# Editing a nanobody against CyaY

The target is the iron-sulfur cluster assembly protein CyaY from Neisseria meningitidis serogroup C.

Target sequence: MMTESEFIRASEALFEHIEDQIDENGWDFDCRFAGNVLTIEAGDGTQIIVNRHTPNQELWIAAKSGGYHFAEQNGKWLATRDSRDFYDVLNEALSAASGEAVEIAEL

Starting nanobody, numbered sequentially along the chain: QLQLVESGGGLVQAGGSLRLSCTASGSTYGMGWFRQGPGKEREFVAYISGSNGNPYYADSVKGRFTISRDNAKNTLYLQMNSLKSEDTAVYYCAALYGAGPRGDVWGKGTRVTVSS

All structures and outcomes here come from computation, and none was measured experimentally.

## Mutant 1

Problem: Binder S51 hydrogen-bonds to target E103 through both backbone and side chain, while binder R102 rests against target N25. What does S51->I/R102->Y do?

Solution: Computed binding probably goes down, so the starting design remains the incumbent. No reliable pose emerges. Isoleucine lacks serine's hydroxyl, which may cost a bond to target E103.

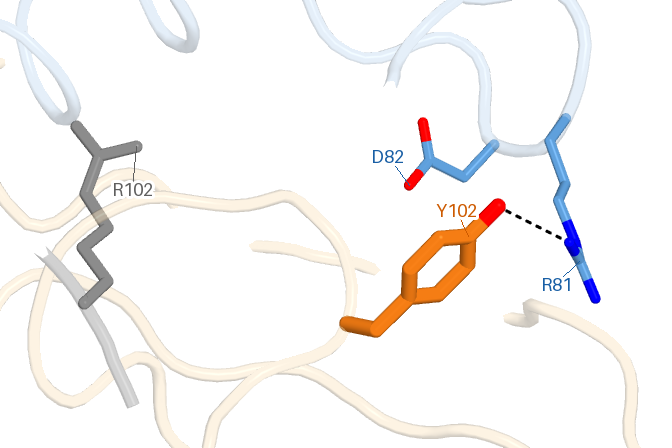
R102->Y near target R81 and D82, with the old binder overlaid on the new pose, the old side chain gray, the new one orange and target residues blue. These views use one predicted model apiece and draw its polar contacts as dashes; the text follows the consensus of the predictions, so the two can differ.

## Mutant 2

Problem: Binder Y29 lies against target E103, and binder G100 has no stable contact. How does Y29->R/G100->N fare?

Solution: It is probably less likely to bind, by the model, and is dropped. Its placement is uncertain, though losing the aromatic ring or glycine's flexibility could be responsible.

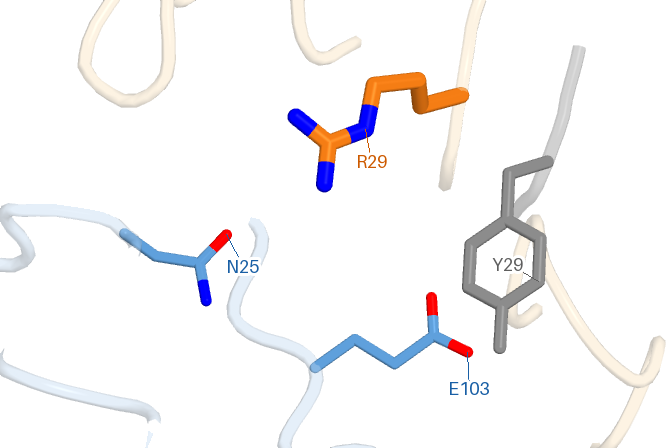
Y29->R with target N25 and E103.

## Mutant 3

Problem: Binder P101 has no steady partner, and its neighbor R102 touches target N25. What follows from P101->A/R102->T?

Solution: The pair is predicted to impair binding, with some doubt, and the incumbent stays. Without a dependable pose, contacts cannot explain why.

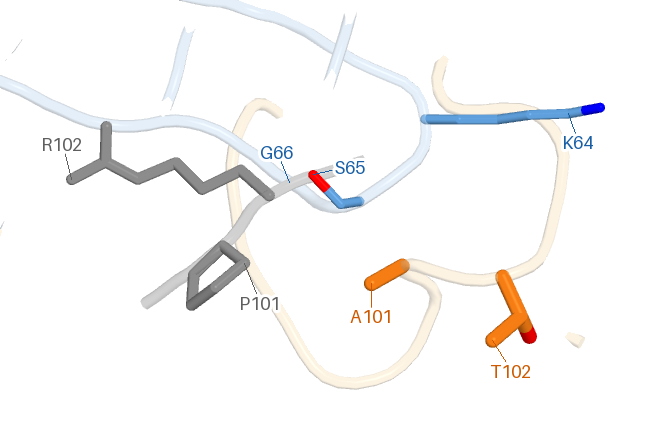
P101->A/R102->T in overlay, with target K64, S65 and G66.

## Mutant 4

Problem: Binder S49 hydrogen-bonds to target E103, and binder R102 meets target N25. Does S49->R/R102->K help or hurt?

Solution: Computed binding probably falls, and neither edit is kept. The model cannot place this mutant confidently. Arginine complements glutamate in charge, but may be too long for serine's spot.

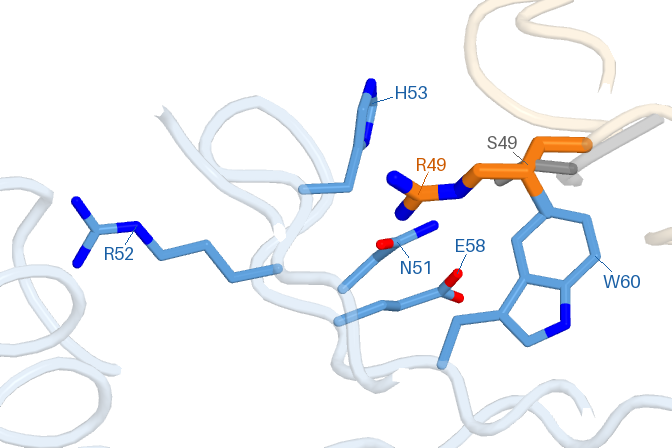
S49->R in overlay, with target N51, R52, H53, E58 and W60.

## Mutant 5

Problem: Binder Y29 packs against target E103, to which binder S51 hydrogen-bonds. What happens with Y29->F/S51->I?

Solution: By the model, this mutant is probably less likely to bind, so the incumbent holds. The pose is unresolved. Both edits remove hydroxyls, plausibly leaving the target's carboxylate short of polar partners.

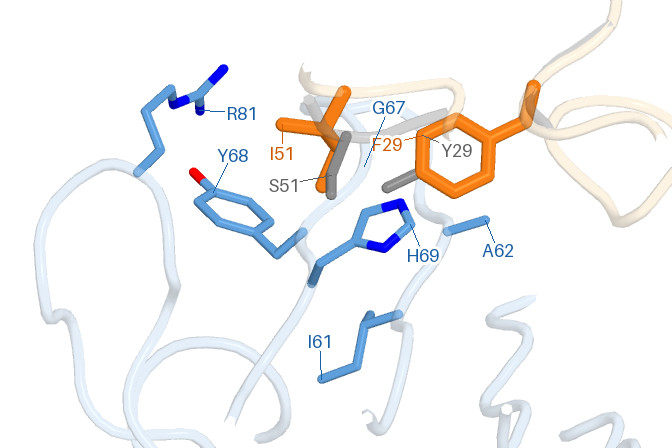
Y29->F/S51->I in overlay, with target residues including Y68, H69 and R81.

## Mutant 6

Problem: Binder Y56 covers target helix residues D88, N91 and E92, and binder L96 touches target A101. What is the effect of Y56->H/L96->N?

Solution: Computed binding probably declines, and the mutant is set aside. No trustworthy arrangement is found. Smaller, more polar side chains may pack poorly at one or both sites.

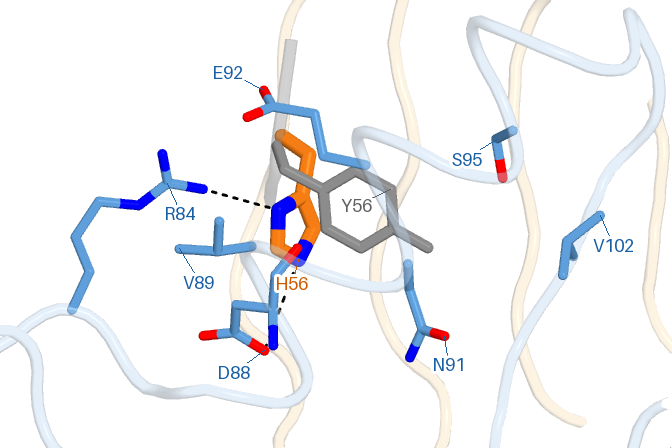
Y56->H with target residues including D88, N91 and E92.

## Mutant 7

Problem: Binder G100 makes no lasting contact, while binder R102 leans on target N25. How does G100->S/R102->Y compare with the incumbent?

Solution: It is probably less likely to bind, by the model, and is not kept. The pose is too uncertain to suggest a cause.

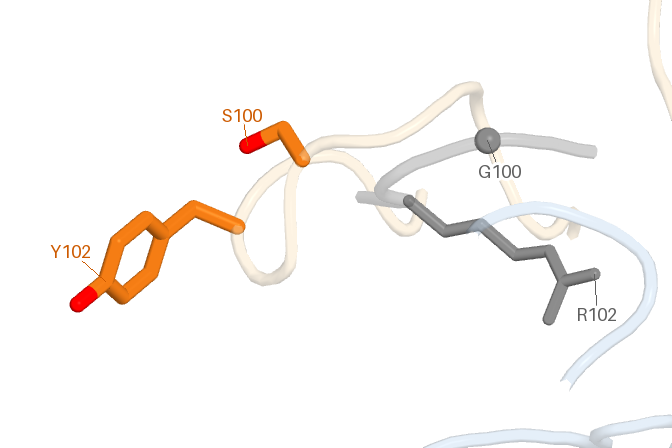
G100->S/R102->Y in overlay, with no target residue near enough to draw.

## Mutant 8

Problem: Binder P101 lacks a steady contact, and binder D104 sits near the similarly charged target E100. What does P101->N/D104->R do?

Solution: Computed binding goes up sharply, making this the incumbent. The pose shifts. Binder R104 forms a salt bridge with target E100 and hydrogen-bonds to the backbone of target N25, which binder N101 only grazes. Binder R102 gains a salt bridge to target E24. Turning repulsion into attraction is the likeliest explanation, although the edits are not tested separately.

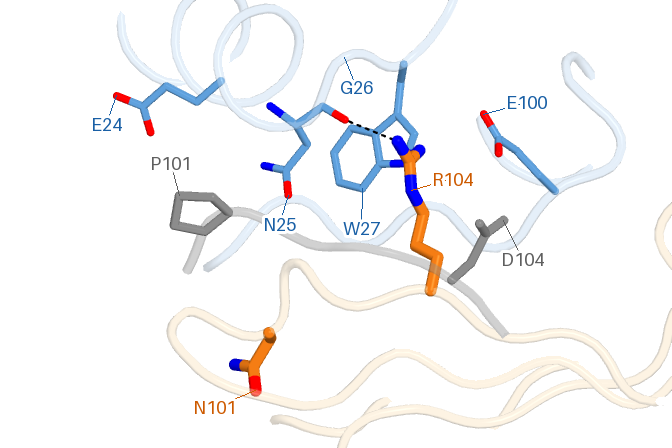
P101->N/D104->R with target E24, N25, G26, W27 and E100.

## Mutant 9

Problem: Binder N54 hydrogen-bonds to target D88, and binder Y56 lies across target D88, N91 and E92. What comes of N54->R/Y56->I?

Solution: The pair is predicted to improve binding and is carried forward. Binder R54 forms salt bridges with target D85, D88 and E106, though it also approaches the positive target K76. Binder I56 keeps tyrosine's packing partners. Binder N52 gains a hydrogen bond to target E106, while binder D59 nears the like-charged target E92. Either charge pairing or a better fit against the helix could explain the gain.

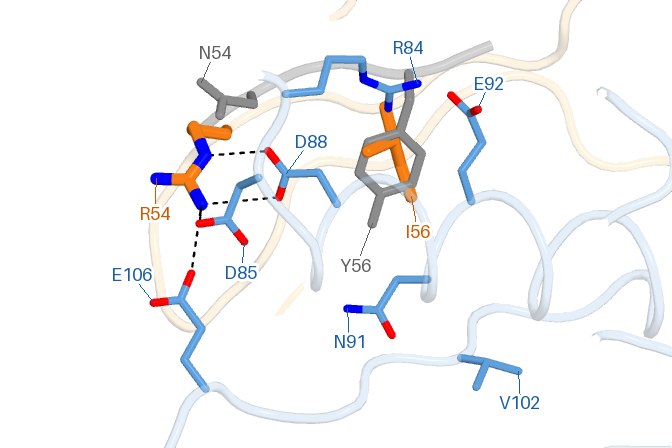
N54->R/Y56->I with target residues including D85, D88, N91, E92 and E106.

## Mutant 10

Problem: Binder R102 makes a salt bridge with target E24 and bonds to its backbone. Binder R104 bonds to the backbone of target N25 and touches target W27. How does R102->Y/R104->N fare?

Solution: Computed binding goes down, and the incumbent stands. Binder Y102 keeps the backbone bond and lies along target E24, N25 and G26. Binder N104 contacts target E100 and bonds to the backbone of target A101. Binder N52 and R54 lose their links to target E106. Removing two positive charges beside an acidic surface may outweigh the new packing.

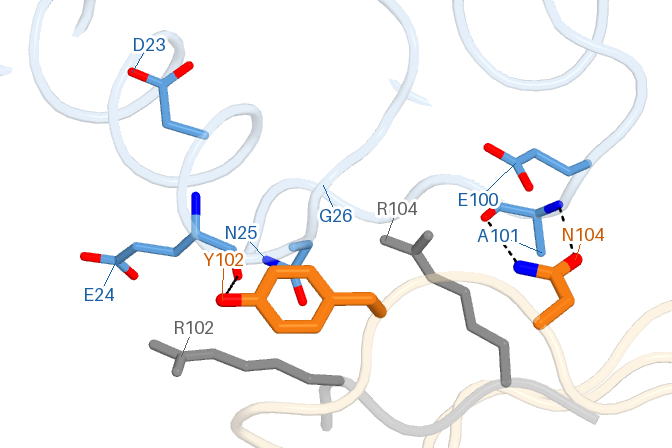
R102->Y/R104->N in overlay, with target residues including E24, N25, E100 and A101.

## Mutant 11

Problem: Binder N52 hydrogen-bonds to target E106, and binder N101 brushes target N25. What does N52->G/N101->P change?

Solution: The mutant is far less likely to bind, by the model, and is discarded. It has no reliable pose. Glycine removes a hydrogen-bonding amide and may loosen its loop, but this comparison alone cannot assign blame.

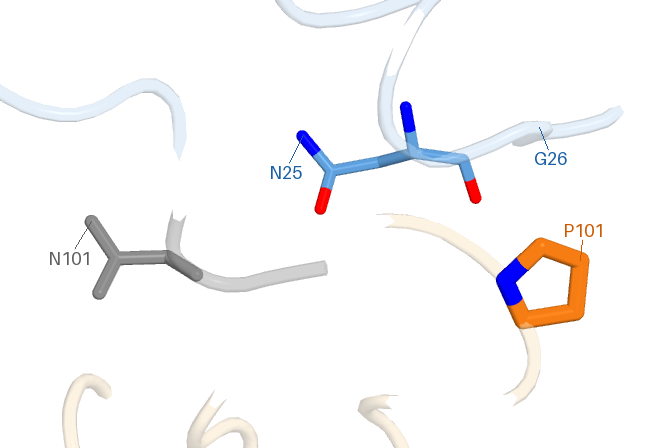
N101->P in overlay, with target N25 and G26.

## Mutant 12

Problem: Binder R54 pairs with target D85, D88 and E106 near target K76, while binder N101 scarcely reaches target N25. What happens when R54->N/N101->P restores both starting residues?

Solution: Computed binding goes up slightly, giving a new incumbent. Binder N54 hydrogen-bonds to target D88, binder P101 rests on target E24, and the backbone of binder R102 bonds to target N25. Binder N52 loses its bond to target E106.

The salt bridges of binder R54 thus look dispensable, which points toward Y56->I in mutant 9. Proline's acceptance here also casts suspicion on N52->G in mutant 11.

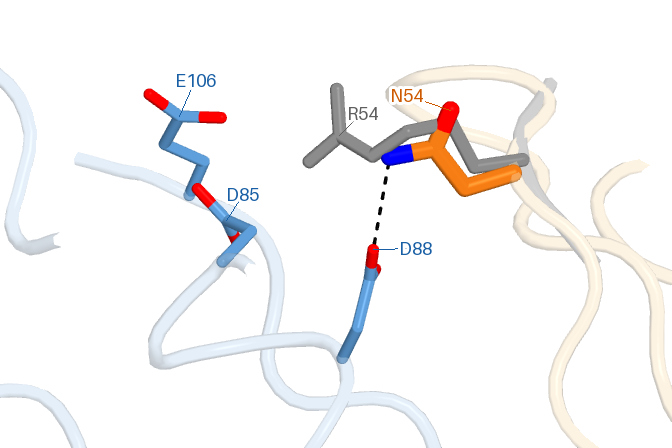
R54->N with target D85, D88 and E106.

## Mutant 13

Problem: Binder L96 sits against target A101, and binder R102 holds target N25 through packing and a backbone hydrogen bond. What results from L96->R/R102->Y?

Solution: These edits are predicted to impair binding greatly, and both are dropped. Binder R96 packs against target W27 and bonds to target N25 and the backbone of target E103, while binder Y102 finds no stable partner. Binder Y29 loses its packing on target E103, and binder S51 its side-chain bond there. The long, charged residue at 96 may disturb that network.

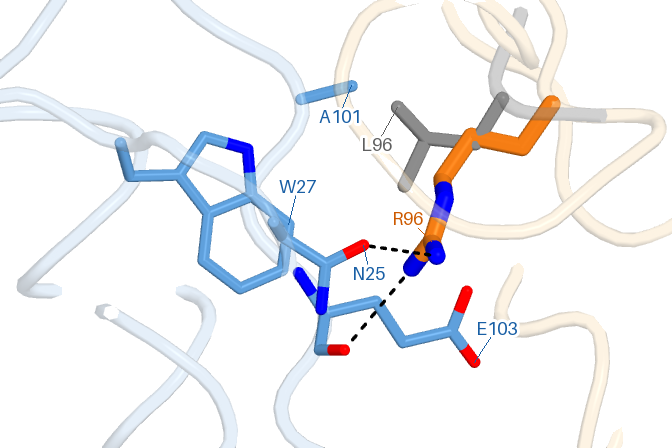
L96->R with target N25, W27, A101 and E103.

## Mutant 14

Problem: Binder P101 touches target E24, and binder R102 packs against and bonds to target N25. Where does P101->K/R102->Y lead?

Solution: Computed binding is essentially unchanged, so the incumbent remains. Binder K101 still touches target E24. Binder Y102 retains the backbone bond to target N25, rests on target W27 and bonds to the backbone of target E103. These positions seem tolerant, perhaps because a backbone bond needs no particular side chain. That makes L96->R the likelier culprit in mutant 13.

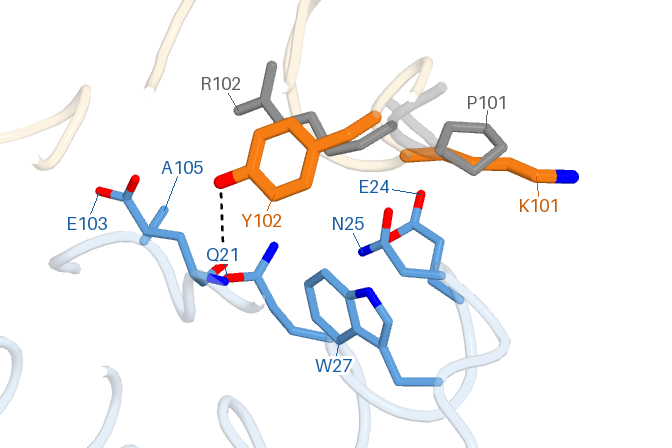
P101->K/R102->Y with target residues including E24, N25, W27 and E103.

## Mutant 15

Problem: Binder I56 packs against target D88, N91 and E92, and binder P101 against target E24. What does I56->Y/P101->H do?

Solution: The mutant is less likely to bind, by the model, and is not adopted. Binder Y56 has the same partners as isoleucine, while binder H101 only skims target N25. Binder R102 trades its contacts with target N25 for a salt bridge to target E24, and binder E41 approaches the like-charged target D44. Isoleucine may fit the helix better, consistent with mutant 9, but the contacts do not show why, and histidine may contribute.

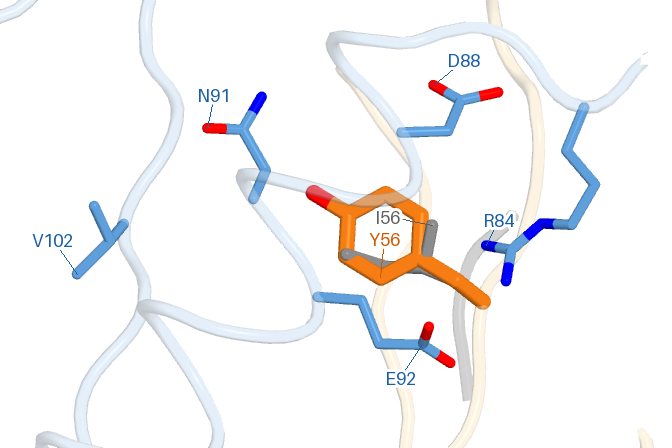
I56->Y with target R84, D88, N91, E92 and V102.

## What the predictions favor

The best design is mutant 12, which differs from the start by Y56->I/D104->R and is far more likely to bind, by the model.

Final sequence: QLQLVESGGGLVQAGGSLRLSCTASGSTYGMGWFRQGPGKEREFVAYISGSNGNPIYADSVKGRFTISRDNAKNTLYLQMNSLKSEDTAVYYCAALYGAGPRGRVWGKGTRVTVSS

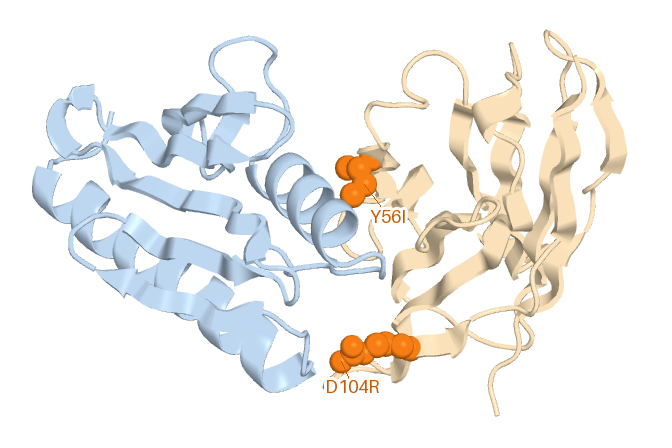
The final complex, with the target pale blue, the binder pale orange and side chains that differ from the start as orange spheres.

The predictions favor hydrogen-bond donors around target E103, supplied by the hydroxyls of binder Y29, Y47, S49 and S51 and the backbone of binder G50 and S51. They also favor hydrophobic packing, with binder F34 and L96 on target A101 and binder F44 on target S95 and A96.

Along the target helix carrying D88, N91 and E92, the preferred combination is a branched aliphatic residue at binder 56 with amides at 52 and 54. Binder 104 appears best positively charged, with enough reach for target E100 and the backbone of target N25. Binder 101 and 102 allow some variation.

Since the edits come in pairs, the cautions are inferences: avoid an acid facing target E100, polar or charged replacements for binder L96, glycine at binder 52, and edits that strip or crowd the hydroxyls around target E103.